A glutamate in a loop of the target, a DUF2799 domain-containing protein from Vibrionales, stands out at this site. In the starting complex with an antibody Fv, it is ringed by charged, hydrogen-bonding and nonpolar side chains.

Target: MKKISYLTVFLLLGCSSVPQTAEEYWFGQGERFGSRGHNIETDALAKMKEKVPFNEAAYLDGYNKGISEYCDPFQAFEKGIRGVRYTGQCDEQKEVVMIKAEWQRGWDAFIGYDFGYK

Starting Fv: VH: QVQLVQSGAEVKKPGASVKVSCKAFGYSFTYSAIHWVRQAPGQGLEWVGWIVAYNGDTNYAQKFQGRVTMTRDTSISTAYMELSRLRSDDTAVYYCARRTLNLPDRRDFDYWGQGTMVTVSS VL: DIQMTQSPSSVSASVGDRVTIACRASQSIDDNLNWYQQRPGKAPQLLIYAASNLHSGVPSRFSGSGSGTDFTLTINSLQPEDFATYYCQQSDDYPRTFGGGTKLEIK

Predicted starting complex, target first:
């Protein structure tokens, strides 16, 4: 009954049983962009800011968490072996030395598989 | 207009410390790393380190490890570099430079501060 | 650390000349190389990034080429305002390292 009431009042907010705060929304968007390796500054934010009051602190906290997951050394190997080029996506991470080493290790395997597999 | 404005020239004695500021205008400071690069008189450019504006993470060139501290104050869009135990070969112009985070083309330093002359003399 | 070797250390040329400046990395850096112009008393300014891409507002007489370890900056039809020192810089690894610079003097 209360979930039906929320759905009626908050149809534009999807199927959430509790309305999402601006803080929760922007943390989620930050995490989404960071975990996909998107640029921290993107034109897409402008349209979102028109609809939800921007919470920069929440966005940056989410982005920091997401980019740390994207740049995890194990994820770096997976990106390299799938043929994703390293172009400085993780250059400002504390673990950058390990990240680049794992990315290169994956990339070397990708190159060997695609161009010289024997 | 993106602009980085640095604090004024400093004259220091050996053994002292200096703290140089770099204030950002015209862009979202928290979306950048601020790099510090120095240039001794008549010499080339030397990278000192970086600070990520939004979280304060740092990375220092090995040569400066233990003598340099980089901080920032996001409320005033300002980065700081403090160099301690100064010696005469630290005499240089110290530049701050911006790198936009996760820019895939590795453009590095697209905007620079005007430089801060630090003179270390007895 | 990746060492960047730049040559020549200085060059004199006339307005209208073609000037080529070389930069060599101590290991492959793919295309992760930037060029900067520094006019006397001024901060460096980005000219070229990723070996060959002109930064916004840079005149088309500037061009860059190379990959791996060997790179060049070329200035076609040298102009009086091109009097400056030019630096290459690798963006492949930390510490970021610069070439020793090439001072261009115009006669």
């Amino acid at each position: 009954m209360k979930k039906i009431s929320y759905l009626t009042v908050f149809l534009l907010l999807g199927c959430s049983s509790v309305p999402q705060t601006a803080e929760e929304y922007w943390f989620g968007q930050g995490e989404r962009f960071g975990s996909r390796g998107h640029n921290i500054e993107t034109d897409a934010l402008a349209k979102m800011k028109e609809k939800v009051p921007f919470n920069e602190a929440a966005y940056l906290d989410g982005y920091n968490k997401g980019i740390s997951e994207y740049c995890d050394p194990f994820q770096a190997f997976e990106k390299g072996i799938r043929g994703v080029r390293y172009t400085g996506q993780c250059d400002e991470q504390k673990e950058v030395v390990m990240i680049k080493a794992e990315w290169q290790r994956g990339w070397d395997a990708f190159i060997g598989y695609d161009f010289g597999y024997k | 207009q993106v602009q980085l404005v640095q604090s004024g020239a400093e004259v220091k004695k050996p053994g002292a410390s200096v703290k140089v500021s770099c204030k950002a205008f015209g862009y979202s400071f928290t979306y950048s790393a601020i790099h510090w690069v120095r240039q001794a008189p008549g010499q080339g450019l030397e990278w000192v380190g970086w600070i990520v504006a939004y979280n304060g993470d740092t990375n220092y060139a090995q040569k400066f490890q233990g003598r340099v501290t980089m901080t920032r104050d996001t409320s005033i869009s300002t980065a700081y570099m403090e160099l301690s135990r100064l010696r005469s070969d630290d005499t240089a112009v110290y530049y701050c430079a911006r790198r936009t985070l996760n820019l895939p083309d590795r453009r590095d330093f697209d905007y620079w501060g005007q430089g801060t002359m630090v003179t270390v003399s007895s | 650390d990746i060492q960047m070797t730049q040559s020549p250390s200085s060059v004199s040329a006339s307005v209208g000349d073609r000037v080529t400046i070389a930069c060599r990395a101590s290991q492959s850096i793919d295309d992760n190389l930037n060029w900067y112009q520094q006019r006397p008393g001024k901060a460096p300014q980005l000219l070229i990034y990723a070996a060959s891409n002109l930064h916004s507002g840079v005149p088309s007489r500037f061009s860059g080429s190379g990959s791996g370890t060997d790179f060049t900056l070329t200035i076609n039809s040298l102009q009086p305002e091109d009097f400056a020192t030019y630096y290459c810089q690798q963006s492949d690894d930390y510490p970021r390292t610069f070439g020793g610079g090439t001072k261009l003097e115009i006669k």

All structures and binding outcomes here come from computation, and none has been measured. Antibody residues are marked HC (heavy chain) or LC (light chain) and numbered sequentially along each chain. Unmarked residues, such as that glutamate, Glu92, belong to the target. Each variant is made from and compared with the template, the best design so far.

## HC Arg99His/Arg106Gly

Both substitutions fall in CDR-H3. HC Arg99 forms salt bridges with Asp91 and Glu92, while HC Arg106 rests against Thr87, near the like charge of Arg85. The pair is expected to weaken the complex greatly and is dropped.

No reliable pose emerges. Histidine is shorter than arginine and mostly neutral, so lost charge pairing is a likely cause, although glycine may also slacken the loop.

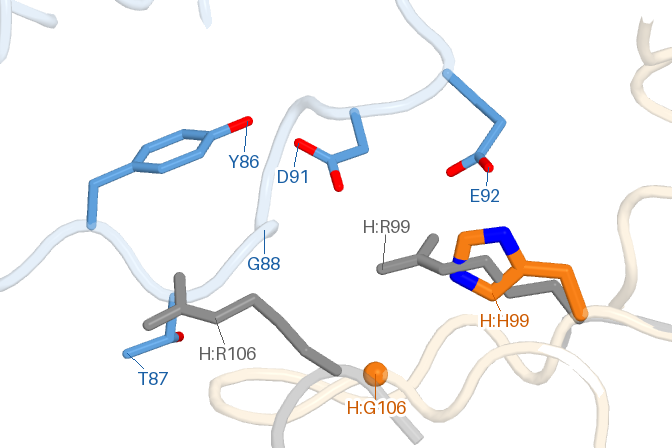
HC Arg99His/Arg106Gly laid onto the template's pose near Thr87, Asp91 and Glu92, with old side chains gray, new ones orange and target residues blue. In every panel, a dashed line is a polar contact in that particular model; the text follows the consensus of the predictions, so the two can differ.

## HC Val52Ile/Asp57Asn

In CDR-H2, HC Val52 lies against Glu92, and HC Asp57 makes a salt bridge with Lys94. The modeling suggests that isoleucine and asparagine here loosen binding severely, so the template stands.

The variant cannot be placed with confidence. Neutral asparagine cannot keep the salt bridge, and isoleucine may crowd Glu92; either could account for the loss.

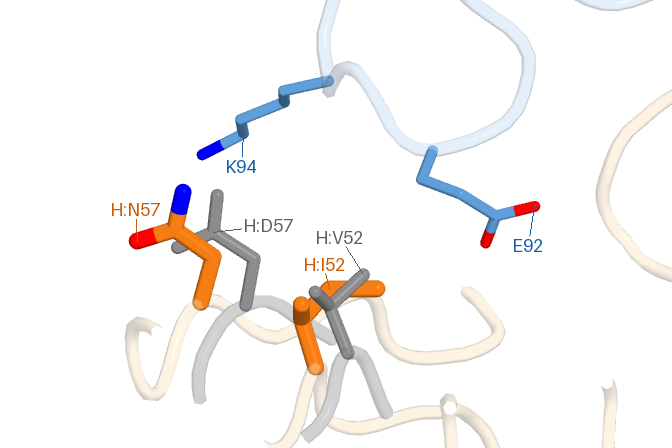
HC Val52Ile/Asp57Asn beside Glu92 and Lys94.

## HC Tyr31Met/Ala33Thr

Methionine and threonine enter CDR-H1, where HC Tyr31 covers Ile40, Glu41 and Leu60, and HC Ala33 touches Glu92. The predicted outcome is a decline in binding, and neither is kept.

The new contacts are uncertain. A flexible chain may replace a flat ring poorly, or threonine may be too bulky beside the glutamate.

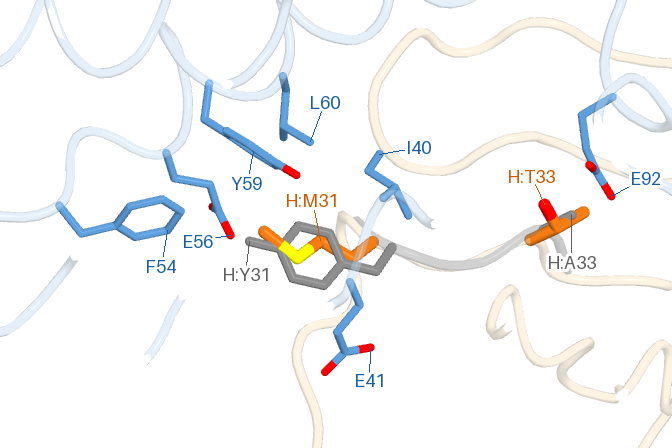
HC Tyr31Met/Ala33Thr with Ile40, Glu41, Leu60 and Glu92.

## HC Thr30Leu

HC Thr30, in CDR-H1, meets a target helix, hydrogen-bonding to Glu56 and touching Leu60. When leucine is introduced, the computed complex is far tighter, and this variant becomes the template.

Leucine packs against both helix residues. Elsewhere, HC Ser28 and HC Asn102 gain hydrogen bonds to Glu41, the latter giving up Tyr63, and HC Arg106 no longer sits near Arg85. The benefit may owe as much to this resettling as to the added nonpolar surface.

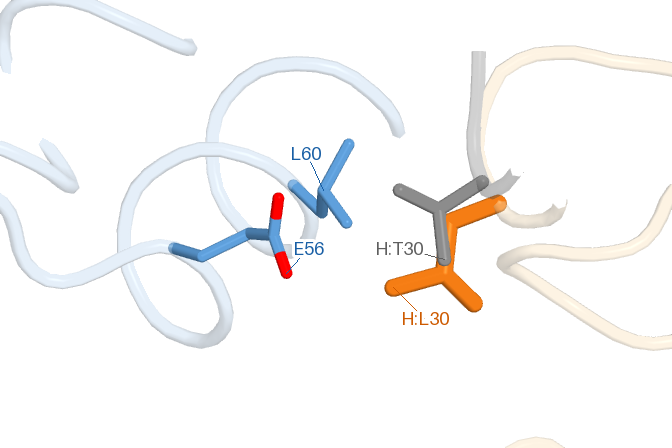
HC Thr30Leu beside Glu56 and Leu60.

## HC Tyr31Arg/Val52Thr/Leu103Arg

Each heavy-chain loop takes a substitution. HC Tyr31 covers Ile40, Glu41 and Leu60 and now hydrogen-bonds to Glu56, while HC Val52 touches Glu92. HC Leu103 lies on Gly88 and Gln89, its backbone bonded to Asn39. The combination is expected to weaken the complex sharply and is discarded.

Without a dependable pose, the cause is open. All three replace packing side chains with more polar ones, which are probably costly to withdraw from water.

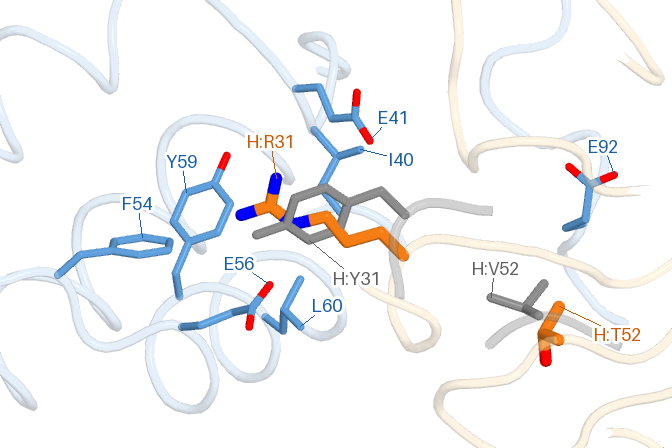
HC Tyr31Arg/Val52Thr near Ile40, Glu56, Leu60 and Glu92.

## HC Arg99Lys/LC Asp93Asn

HC Arg99 pairs with Asp91 and Glu92, and LC Asp93, in CDR-L3, pairs with Lys100. The modeled complex suggests that lysine and asparagine together tighten binding, and both join the template.

HC Lys99 keeps the salt bridge to Glu92 alone, and LC Asn93 only grazes Lys100. These contacts do not explain the gain, but they imply that the lost bridges are dispensable.

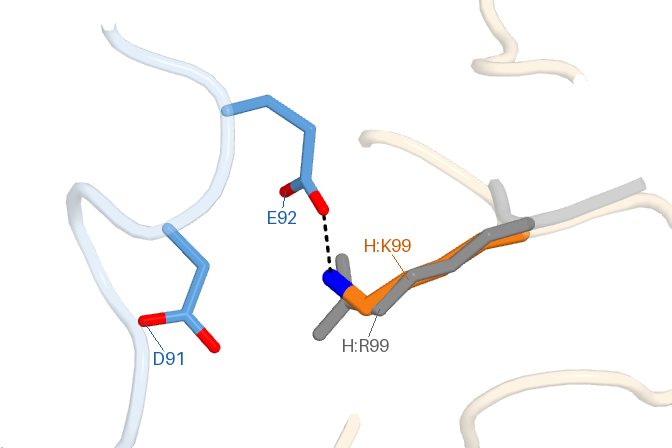
HC Arg99Lys with Asp91 and Glu92.

## HC Leu103Tyr

Tyrosine replaces HC Leu103, a CDR-H3 residue that touches Gln89 and bonds to Asn39 through its backbone. The predicted outcome is an improvement in binding, and the substitution is carried forward.

The backbone bond persists, and the ring spans Gly88 as well as Gln89. Glycine leaves the main chain exposed, which probably suits a flat aromatic partner.

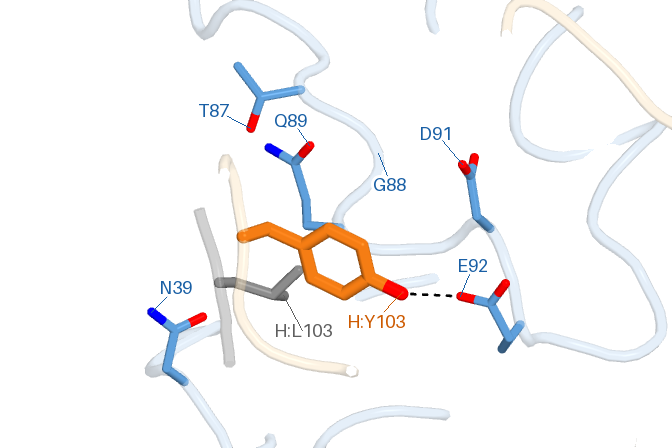
HC Leu103Tyr near Asn39, Gly88 and Gln89.

## HC Tyr31Asn/Val52Thr

HC Tyr31 lies across Ile40, Glu41, Glu56 and Leu60, with a hydrogen bond to Glu56, and HC Val52 flanks Glu92. When asparagine and threonine are introduced, the modeled complex is far weaker, and the template is retained.

HC Asn31 reaches only Ile40 and Glu41, HC Thr52 scarcely meets Glu92, and HC Asn102 loses its packing with Asn39 and its hydrogen bonds to Glu41. Thinner packing is the likely cause, though it cannot be assigned to one position.

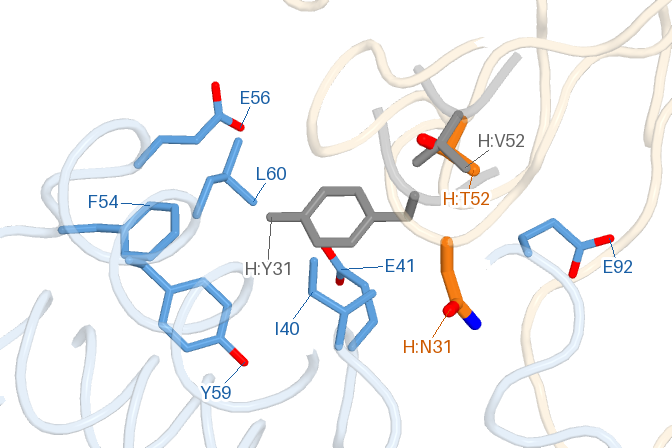
HC Tyr31Asn/Val52Thr with Ile40, Glu41, Glu56, Leu60 and Glu92.

## HC Leu30Asn/Tyr31Phe/Pro104Thr

HC Leu30 and HC Tyr31 share Glu56 and Leu60, the tyrosine also touching Ile40 and Glu41 and hydrogen-bonding to Glu56. In CDR-H3, HC Pro104 rests on Thr87. The three substitutions are expected to strengthen the complex, and all enter the template.

HC Asn30 now supplies the bond to Glu56, while HC Phe31 extends the ring's contacts to Phe54 and Tyr59. HC Thr104 sits against Asn39 and bonds to it through backbone and side chain, and HC Tyr103 reaches His38. Shedding the hydroxyl may let the ring settle among the target's aromatics, but the individual contributions are not separated.

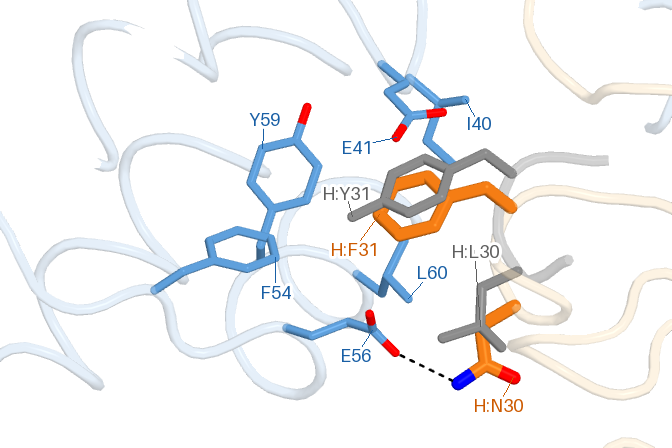
HC Leu30Asn/Tyr31Phe among Ile40, Phe54, Glu56, Tyr59 and Leu60.

## LC Asp92Asn

LC Asp92, in CDR-L3, hydrogen-bonds to Lys100 through its backbone. The modeled complex suggests that asparagine hardly changes binding, so the template stays.

The bond survives, as is reasonable for a main-chain contact. HC Tyr103 parts from His38 at no evident cost.

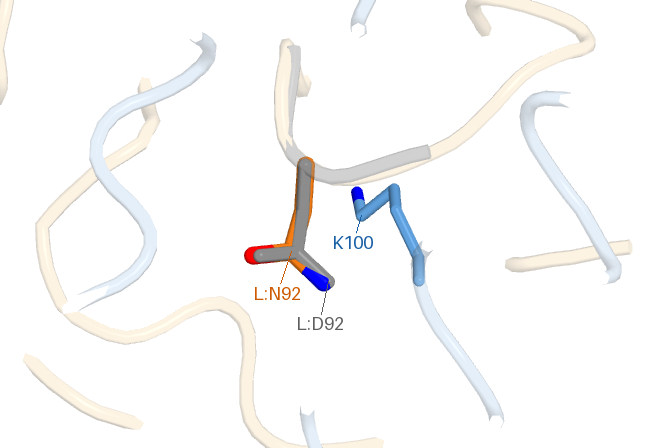
LC Asp92Asn beside Lys100.

## HC Asn55Leu

Leucine replaces HC Asn55, which hydrogen-bonds from CDR-H2 to the helix residue Asn64. The computed outcome is a decline in binding, and asparagine stays.

Leucine touches Asn64 without bonding to it, and HC Tyr54 loses its bond to the same residue. An amide deprived of partners is the likely penalty. New contacts from HC Asn30 to Leu60 and from LC Asn93 to Lys100 apparently do not compensate.

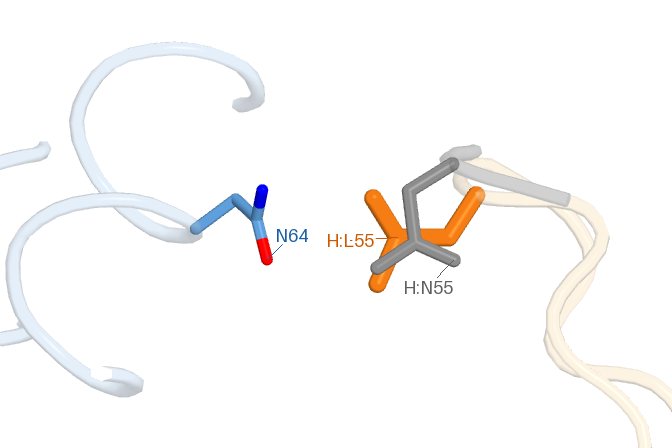
HC Asn55Leu beside Asn64.

## LC Asn93Asp

LC Asn93 only brushes Val97 and Lys100. When the original aspartate is restored, the predicted complex is essentially no different, and the template keeps asparagine.

The salt bridge to Lys100 returns, perhaps earning no more than the hydration it displaces. This indifference suggests that HC Arg99Lys supplies the gain in the earlier paired substitution.

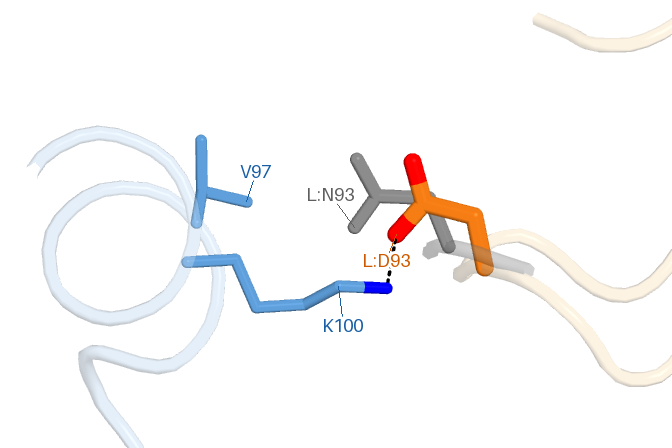
LC Asn93Asp near Val97 and Lys100.

## HC Leu101Ile

HC Leu101, in CDR-H3, contacts Ile40 and Glu92. Its isomer isoleucine is expected to leave the complex about as stable and is not adopted.

Both contacts remain, so either shape seems to serve. HC Tyr54 loses its hydrogen bond to Asn64, which hints that this bond alone matters little.

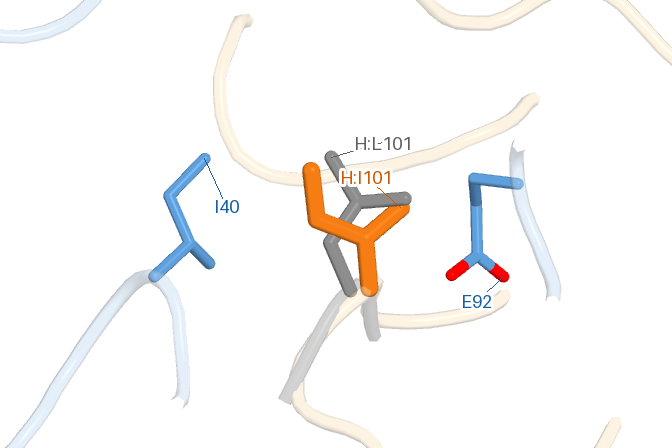
HC Leu101Ile with Ile40 and Glu92.

## HC Tyr54Asp

HC Tyr54, in CDR-H2, lies against Ile40, Leu60 and Asn64 and hydrogen-bonds to the last. The modeling suggests that aspartate loosens binding drastically, and tyrosine is retained.

No trustworthy pose results. The substitution probably strips the cover from a hydrophobic patch and presents it with a charge instead.

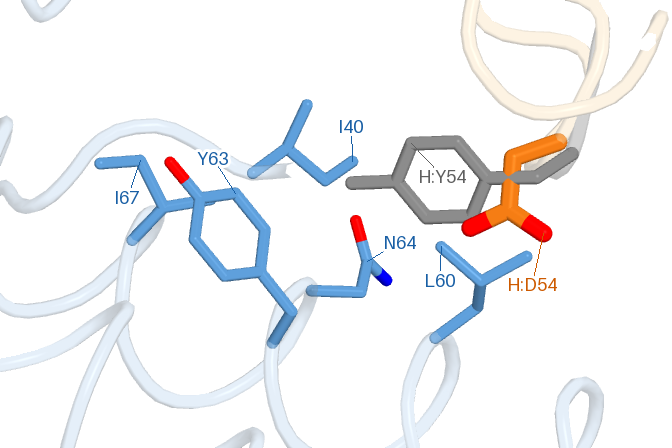
HC Tyr54Asp laid onto the template's pose near Ile40, Leu60, Tyr63, Asn64 and Ile67.

## LC Asn93Gln

Glutamine lengthens LC Asn93, which is in marginal contact with Val97 and Lys100. The predicted outcome is no appreciable change in binding, and the template stands.

The longer amide still only skims Lys100, consistent with a tolerant position at the rim.

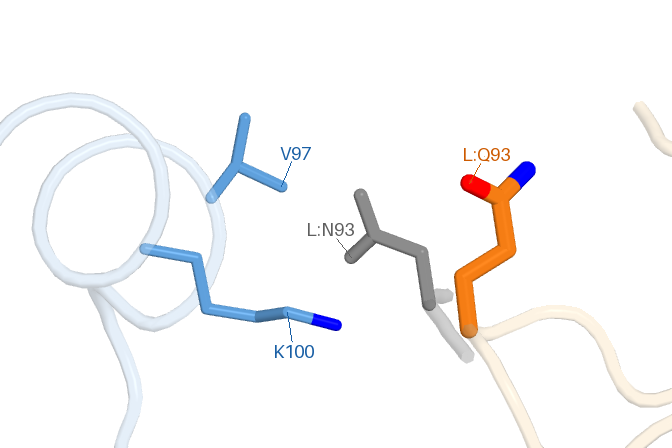
LC Asn93Gln near Val97 and Lys100.

## HC Thr104Ser

HC Thr104 rests against Asn39 and bonds to it through backbone and side chain. When serine is introduced, the computed complex is about as tight, and threonine remains.

Serine keeps the hydrogen bonds and loses the packing, so the methyl group appears to add little.

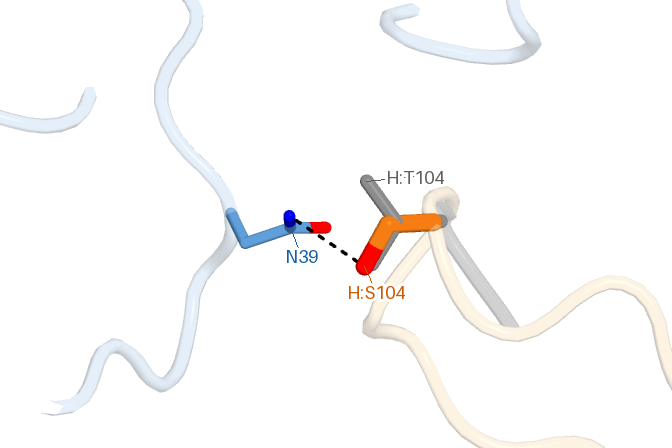
HC Thr104Ser beside Asn39.

## What the target favors

The best design overall carries HC Thr30Asn/Tyr31Phe/Arg99Lys/Leu103Tyr/Pro104Thr and LC Asp93Asn, and is predicted to bind far better than the starting Fv.

Final Fv: VH: QVQLVQSGAEVKKPGASVKVSCKAFGYSFNFSAIHWVRQAPGQGLEWVGWIVAYNGDTNYAQKFQGRVTMTRDTSISTAYMELSRLRSDDTAVYYCARKTLNYTDRRDFDYWGQGTMVTVSS VL: DIQMTQSPSSVSASVGDRVTIACRASQSIDDNLNWYQQRPGKAPQLLIYAASNLHSGVPSRFSGSGSGTDFTLTINSLQPEDFATYYCQQSDNYPRTFGGGTKLEIK

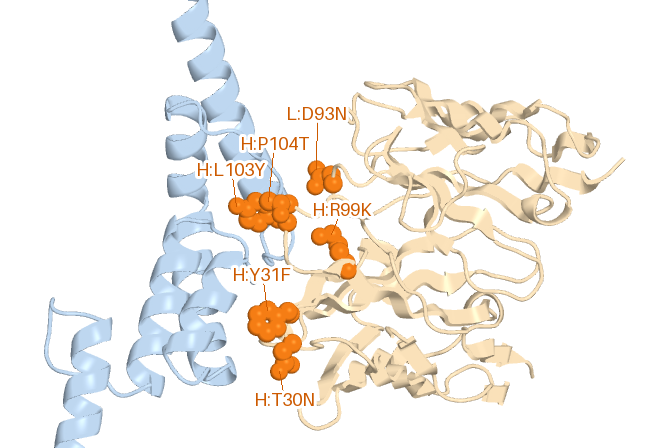
The whole final complex, with the target pale blue, the binder pale orange and side chains that differ from the start as orange spheres.

The predictions favor an interface carried by the heavy chain. Aromatic rings at HC 31 and HC 54 cover the patch around Ile40 and Leu60, and another at HC 103 lies over Gly88 and Gln89. Glu92 is best met by a positive charge at HC 99, apparently lysine in preference to arginine, with nonpolar packing from HC 50, HC 52 and HC 101.

Around these, the favored design places hydrogen-bonding side chains: an amide at HC 55 for Asn64, another at HC 30 for Glu56 (where leucine also serves), and a small hydroxyl at HC 104 for Asn39. It also keeps aspartate at HC 57 opposite Lys94. LC 92 and LC 93 accept acid or amide alike.

The predictions argue against an acid at HC 54 and a nonpolar side chain at HC 55. On the weaker evidence of combined substitutions, they also discourage removing the ring at HC 31, altering the valine at HC 52, or neutralizing HC 57 or HC 99.